The target is a carbon-nitrogen hydrolase from Pseudomonadota.

Target sequence: MKIGIAQITGAPAGRGGIADWVRAAMDALPDADMIMLPELALCGYDDPDRIQRMALAQGDATLQALAELAREKQQALVFGYAERGAEGLYNALRLIDRHGRVLANYRKTHLWSGYETALFRPGNRLVNVVLEGLNFGLLICYDLDFPEAARALAANGMDCLLCISATSAGYDVVPRHTVPARAYENGCYVVFANRGDTGGAFPCVGQSRLAGPDGAIVATAPSGGAAFITADISLETLSAWRLNHPYIADRRADLY

Starting minibinder sequence: SVKNLTPAQRARYDELEARLKELEVQMKAVREAPGGDDEKLIKLLREYAKVMKQVREIFANAPP

Computed backbone of the complex, before any changes:
């Protein structure tokens, strides 16, 4: 499976522009089986008024248009958006398969700082989802800083962690060390799709990347700015690694 | 890095940091109040984002 990462900057001008915005990212990665857009891709991170205006309820026509786009292009979509729920806003990730089926919706469980806790409600569950024979775990940004979250997904059969992010400039430790550590310690792929914004209230470190189950970085994007990268994940390669590195099976769950 | 700031930049940073902490307390109080107040909350969030931008401007102008 070929994963495409859209390290984007900015946001769509309005709700009516979202589908064209996503299509442009997909057109930049025509050979990818799955396209990843980062945390809050459909509205941006640093403008609370835009986040409110651009929020989408489940069943919104815009979300249906993105499902049709995935089907049309024969590419799975993973994207961050502000979800309007009954209790307020959620920082959410939606996964749509290449047939236009919504397979998962994940709400960020670990909210960063007073900004996010004021703006969003936390989700209350972690999500594994099977797509094309691979078990994907879903996390958003700050969730990755908690090794317990990735481990819970790994204990539930995760082959590949999809992490969408708006990791701030100055936190190079996350793409450099946390990402490969989460891959190695859980014997899985980790895909880190980060925003590339270089200005505003929350400039991002960029450095979107994929780490293999051995902790090696197999693809990386620049620090800051827009970039489009691809990397392959392989269940065969993962299975070969796990034959000699059965980390999850070797756990002493009676001790922790 | 905070340790690279001049004395004047450090004083301004400390002032902005104190304002951010005050805003976090206010936003928490508004969110936890019965019935909520979305209009008041969004005004506080706008100010929070503006203060964060000022913090980033201090570090953009800091000595290497």
């Amino acid at each position: 499976m070929k994963i495409g990462i859209a390290q984007i900057t900015g946001a769509p001008a309005g709700r009516g522009g979202i589908a064209d915005w996503v299509r442009a990212a997909m057109d930049a990665l025509p050979d990818a089986d799955m396209i990843m857009l980062p945390e809050l891709a459909l509205c941006g991170y640093d403008d609370p008024d835009r986040i409110q205006r651009m929020a989408l309820a489940q069943g919104d026509a815009t979300l249906q248009a993105l499902a049709e786009l995935a089907r049309e292009k024969q590419q799975a979509l993973v994207f961050g958006y502000a979800e309007r729920g009954a209790e307020g806003l959620y920082n959410a990730l939606r996964l749509i398969d290449r047939h236009g089926r919504v397979l998962a919706n994940y709400r960020k469980t670990h909210l960063w700082s007073g900004y996010e806790t004021a703006l969003f409600r936390p989700g209350n569950r972690l999500v594994n989802v099977v797509l094309e024979g691979l078990n994907f775990g879903l996390l958003i940004c700050y969730d990755l800083d908690f090794p317990e979250a990735a481990r819970a997904l790994a204990a539930n059969g995760m082959d590949c962690l999809l992490c969408i992010s708006a990791t701030s400039a100055g936190y190079d430790v996350v793409p450099r060390h946390t990402v490969p550590a989460r891959a190695y310690e859980n014997g899985c792929y980790v895909v880190f799709a980060n925003r590339g914004d270089t200005g505003g209230a929350f400039p991002c470190v960029g450095q979107s990347r994929l780490a293999g189950p051995d902790g090696a970085i197999v693809a990386t994007a620049p620090s800051g700015g827009a970039a489009f990268i691809t990397a392959d994940i392989s269940l065969e390669t993962l299975s070969a690694w796990r034959l000699n590195h059965p980390y999850i099976a070797d756990r002493r769950a009676d001790l922790y | 890095s905070v340790k690279n700031l001049t004395p004047a930049q450090r004083a301004r940073y400390d002032e902005l940091e104190a304002r951010l902490k005050e805003l976090e307390v206010q936003m928490k109080a508004v969110r936890e109040a019965p019935g909520g107040d979305d209009e008041k909350l969004i005004k506080l969030l706008r100010e929070y984002a503006k203060v964060m931008k000022q913090v980033r401007e201090i570090f953009a102008n800091a000595p290497p």

All structures and binding effects here are computed estimates that only experiments could confirm.

## Glu24 and Leu45

A binder with leucine in place of Glu24 and methionine in place of Leu45 beats the starting design, our first incumbent. Do you agree? The prediction disagrees: it binds worse.

Glu24, on the binder's first helix, rests against target Gly114, while Leu45, on the second, nestles among target Pro48, Tyr115 and Leu119. The mutant cannot be placed reliably on the target, and either mutation could be responsible.

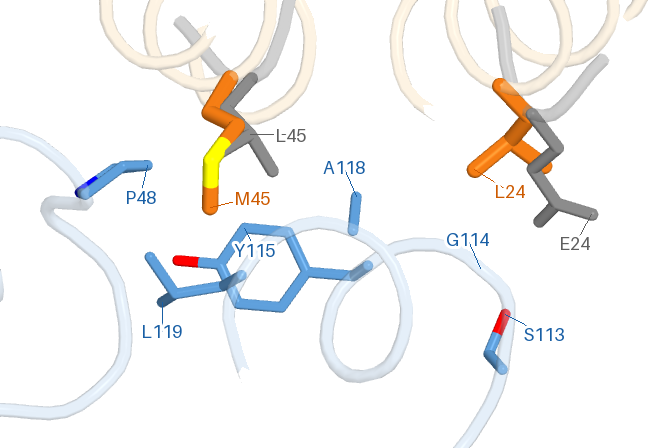
Leucine replaces Glu24 and methionine replaces Leu45 near target Pro48, Gly114 and Tyr115, with old side chains gray, new ones orange and target residues blue. Dashes in these pictures mark polar contacts in a single prediction; the description keeps to bonds found in a majority of the models.

## Tyr48

Would tryptophan in place of Tyr48 make the binder better? Probably not; predicted binding is far worse.

Tyr48, on the second helix, leans on target Tyr115. Tryptophan is also aromatic, yet no dependable complex emerges. Its larger double ring may not fit here.

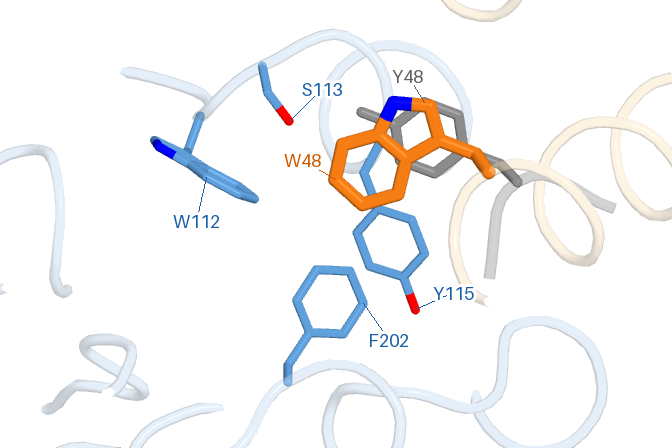
Tryptophan replaces Tyr48 near target Trp112, Tyr115 and Phe202.

## Arg31 and Arg56

Do threonine in place of Arg31 and glycine in place of Arg56 damage binding? They do; computed binding suffers.

On the first helix, Arg31 hydrogen-bonds to the backbone of target Thr117 and touches Ala118 and Arg121. On the second, Arg56 meets target Pro203. The mutant's position is uncertain, but threonine may lack the necessary reach, and glycine may loosen its helix.

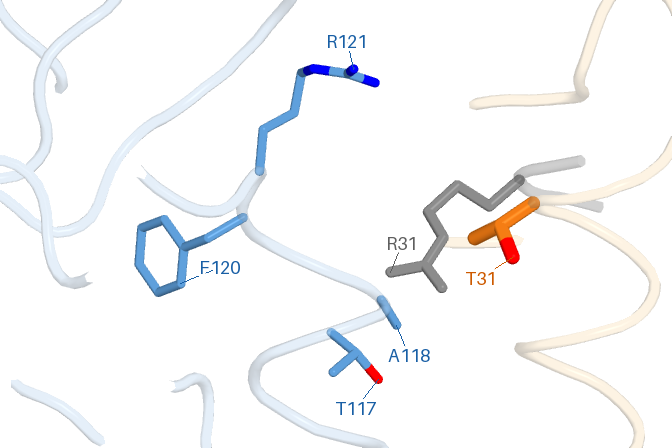
Threonine replaces Arg31 near target Thr117, Ala118 and Arg121.

## Met52

Does asparagine in place of Met52 compromise recognition of the target? No, predicted recognition improves, and this mutant becomes the incumbent.

Met52, on the second helix, lies against Ala201 and Phe202 in a target loop. Asparagine instead hydrogen-bonds to the backbone of Ala201. Loops often leave backbone groups exposed, which may explain why a short amide suits this spot.

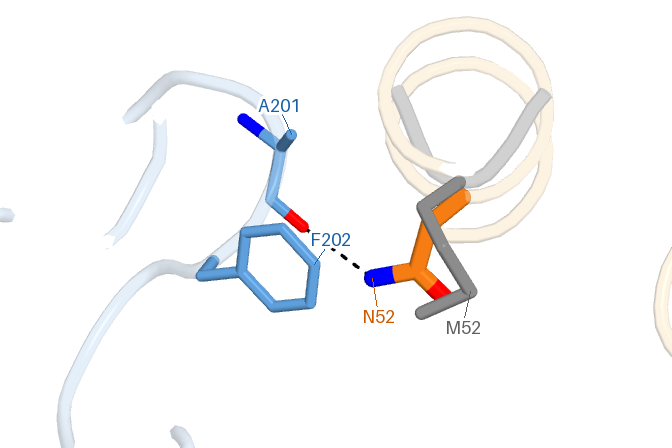
Asparagine replaces Met52 beside target Ala201 and Phe202.

## Lys53 and Arg56

Would a mutant with asparagine in place of both Lys53 and Arg56 bind more weakly than the incumbent, or more strongly? Far more weakly, by prediction.

In the incumbent, Lys53 lies along target Gly200 and Ala201, while Arg56 touches Pro203 and now hydrogen-bonds to the backbone of Ala169. Asparagines may be too short to cover this surface, though there is no trustworthy structure to check.

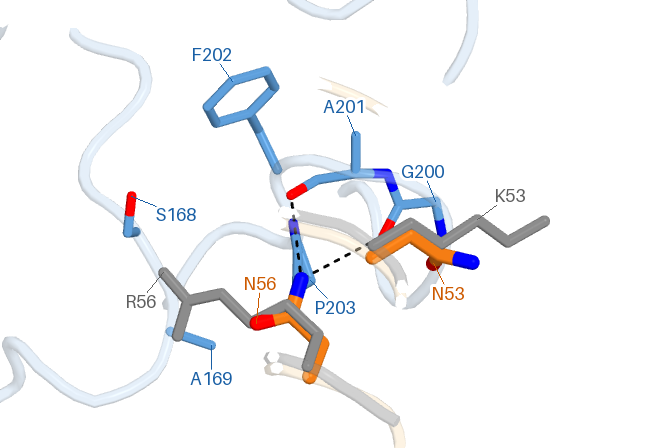
Asparagines replace Lys53 and Arg56 near target Ala169, Ala201 and Pro203.

## Ile42 and Leu45

Threonine in place of Ile42, with isoleucine in place of Leu45, makes a better binder. Agree or disagree? Disagree; modelled binding is far worse.

Both second-helix residues touch target Pro48, with Ile42 also meeting Asp49, and Leu45 meeting Tyr115, Ala118 and Leu119. The mutant finds no convincing placement. Threonine's polarity or isoleucine's earlier branch could disturb this largely hydrophobic patch.

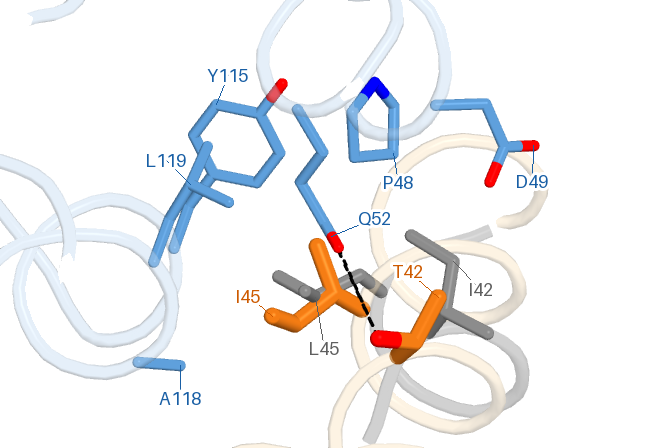
Threonine replaces Ile42 and isoleucine replaces Leu45 near target Pro48, Asp49 and Tyr115.

## Arg31 and Asn52

Would valine in place of Arg31 and isoleucine in place of Asn52 improve the binder? Probably not; it looks far worse in the prediction.

The incumbent's Arg31 and Asn52 hydrogen-bond to the target backbone at Phe120 and Ala201, respectively. How the mutant sits is unclear, but neither hydrocarbon side chain could make such a bond.

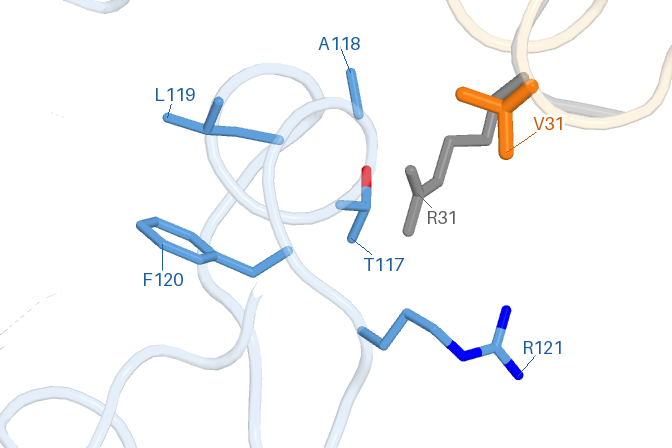
Valine replaces Arg31 near target Ala118, Phe120 and Arg121.

## Ile42 and Lys53

Is binding harmed by threonine in place of Ile42 and methionine in place of Lys53? It is; predicted binding falls sharply.

Threonine offers less nonpolar surface for target Pro48, while methionine keeps much of lysine's length beside target Gly200 and Ala201 but drops its charge. No reliable complex results. Threonine has now appeared in two losing pairs, which is suggestive but does not isolate it.

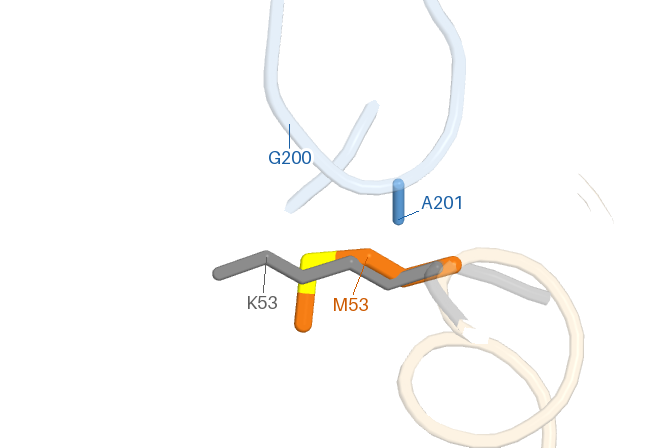
Methionine replaces Lys53 beside target Gly200 and Ala201.

## Met27

Does valine in place of Met27 compromise recognition? Yes, modelled recognition is severely compromised.

Met27 extends from the first helix to target Ala118. Valine is also hydrophobic, but short and branched next to the backbone. With the mutant's placement unresolved, a need for methionine's flexible reach is only an inference.

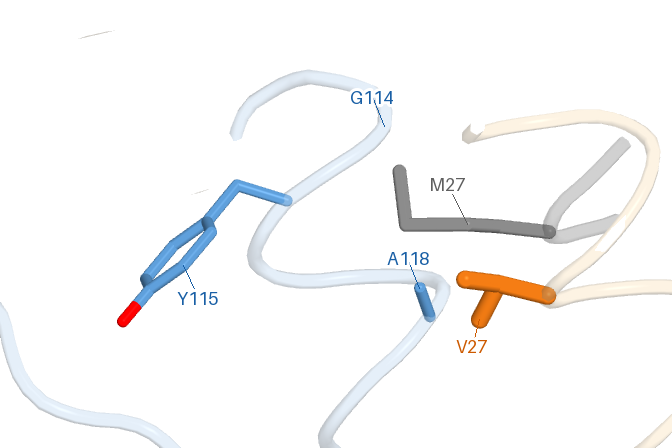
Valine replaces Met27 near target Gly114, Tyr115 and Ala118.

## Arg31

Would isoleucine in place of Arg31 weaken binding or strengthen it? It is expected to weaken it greatly.

Arg31 touches target Ala118 and bonds to the backbone of Phe120, despite the nearby positive charge of target Arg121. The mutant has no well-defined position. Losing a long hydrogen-bond donor seems to outweigh any relief from repulsion.

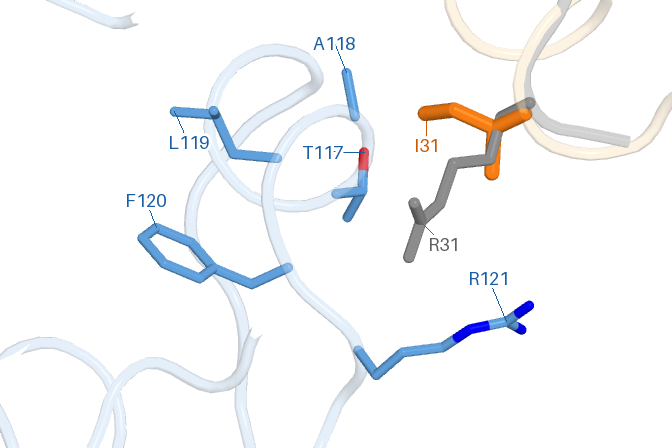
Isoleucine replaces Arg31 near target Ala118, Phe120 and Arg121, with the mutant laid onto the incumbent's pose.

## Arg46

Histidine in place of Arg46 gives a better binder than the incumbent. Would you agree? The calculation does not: it binds far worse.

Arg46, on the second helix, forms a salt bridge with target Asp49. Histidine is shorter and mostly neutral, so it probably cannot keep that pairing, although its own contacts remain uncertain.

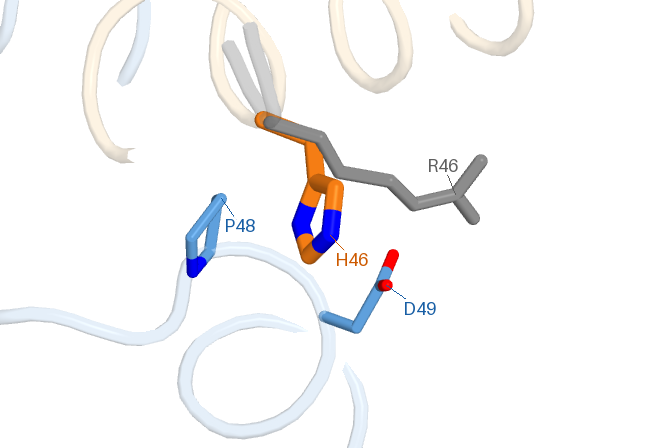
Histidine replaces Arg46 beside target Pro48 and Asp49.

## Ile42 and Arg56

Would leucine in place of Ile42 and alanine in place of Arg56 make the binder better? Probably, yes. Predicted binding improves, and both join Asn52 in the incumbent.

Leu42 keeps isoleucine's contacts with target Pro48 and Asp49. Ala56 still touches target Pro203 but gives up the hydrogen bond to Ala169. These contacts do not explain the gain. Both new residues favor helices, which may help, but neither can be credited alone.

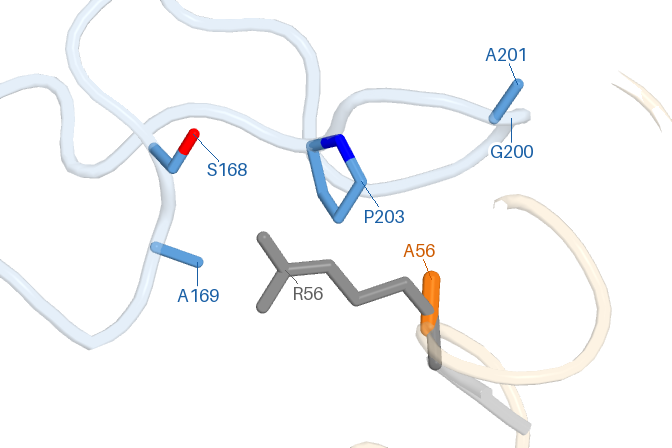
Alanine replaces Arg56 near target Ala169 and Pro203.

## Met27 again

Does isoleucine in place of Met27 damage binding? It does; computed binding suffers badly.

Isoleucine touches target Ala118 just as methionine does, so the contacts leave the loss unexplained. Together with valine, it suggests that branching next to the backbone suits this position poorly.

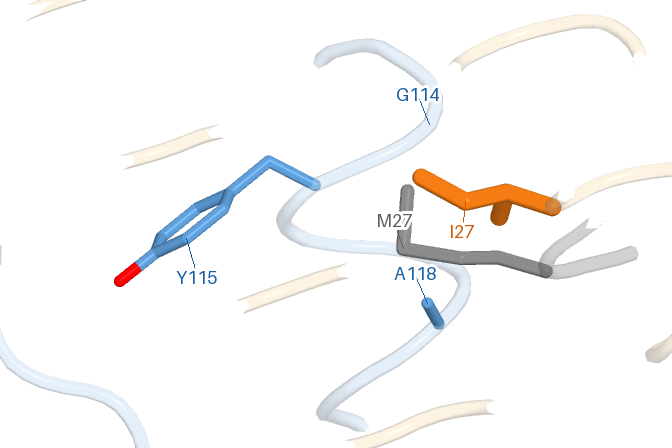
Isoleucine replaces Met27 near target Gly114, Tyr115 and Ala118.

## Arg31 again

Does lysine in place of Arg31 compromise recognition? No, predicted recognition is about the same, and the incumbent keeps arginine.

Arg31 here bonds to the backbone of target Thr117 and Phe120. Lysine reaches both, stays against Ala118 and bonds to that backbone too. Either long, positive donor apparently serves, and the added bond brings no clear benefit.

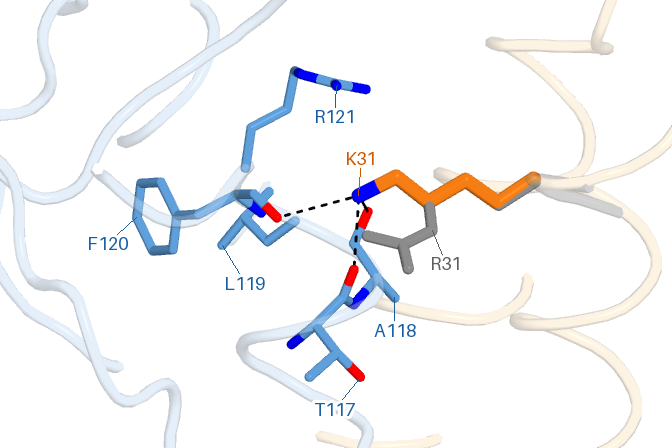
Lysine replaces Arg31 near target Thr117, Ala118 and Phe120.

## Ala49

Would a mutant with valine in place of Ala49 bind more weakly or more strongly? More strongly, the prediction says, so it becomes the incumbent.

Ala49, on the second helix, only grazes the target. Valine settles against target Pro48 and Tyr115, plausibly filling a hydrophobic gap. Elsewhere, binder Glu24 gains a hydrogen bond to the backbone of target Gly114. Binder Lys53 leaves Gly200, and Arg46 loses its packing against target Asp49 while keeping the salt bridge.

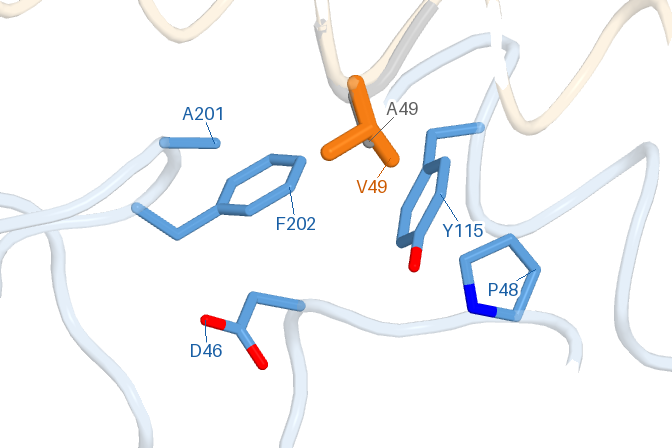
Valine replaces Ala49 near target Pro48, Tyr115 and Phe202.

## Arg46 and Tyr48

Tyrosine in place of Arg46, with alanine in place of Tyr48, improves on the incumbent. Agree or disagree? Disagree; it is predicted to bind worse, and neither mutation is kept.

Tyr46 hydrogen-bonds to target Asp47 and touches Pro48 and Asp49, but the salt bridge is gone. Ala48 makes no lasting contact where tyrosine meets target Tyr115 and Phe202, and binder Arg31 loses its bond to Phe120. Together, the losses seem to outweigh the new contacts.

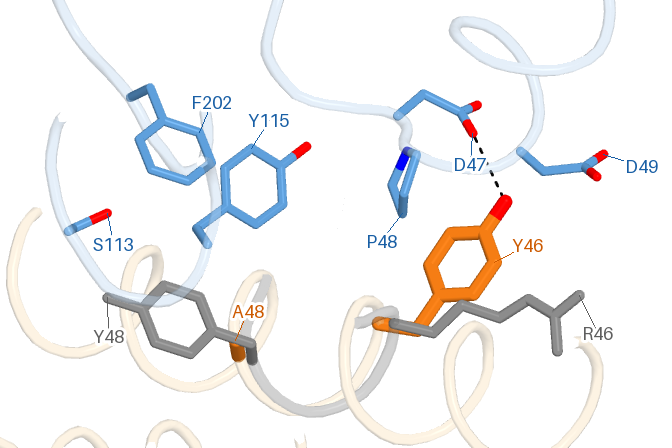
Tyrosine replaces Arg46 and alanine replaces Tyr48 near target Asp47, Asp49, Tyr115 and Phe202.

## What the predictions favor

The best design carries Leu42, Val49, Asn52 and Ala56, and is predicted to bind far better than the start, with a confidently modelled interface.

Its sequence: SVKNLTPAQRARYDELEARLKELEVQMKAVREAPGGDDEKLLKLLREYVKVNKQVAEIFANAPP

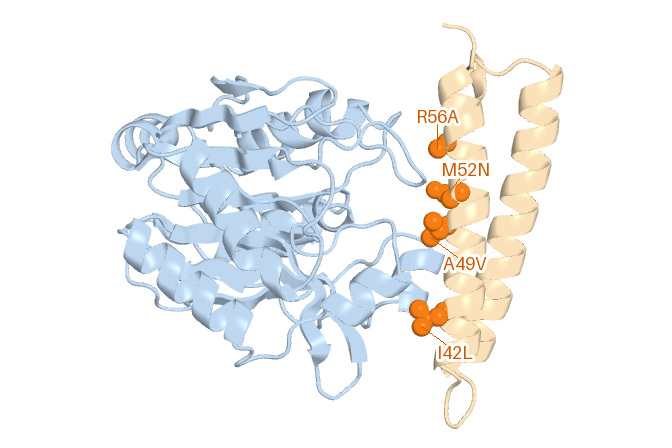
The whole final complex shows the target in pale blue, the binder in pale orange and side chains that differ from the start as orange spheres.

The predictions favor a hydrophobic center of binder Leu42, Leu45 and Val49 around target Pro48 and Tyr115, flanked by the binder's aromatic Tyr48 and by unbranched Met27 against target Ala118. Around it they favor polar partners for the target backbone: arginine or lysine at 31 for Thr117 and Phe120, and asparagine at 52 for Ala201. Binder Arg46 supplies a positive partner for target Asp49. Binder Glu24, Lys53 and Ala56 complete the interface, though they, like positions 42 and 45, are changed only in pairs.

The predictions argue against valine or isoleucine at 27, short branched residues at 31, histidine at 46 and tryptophan at 48. Less certainly, they also discourage threonine at 42 and removing the ring at 48.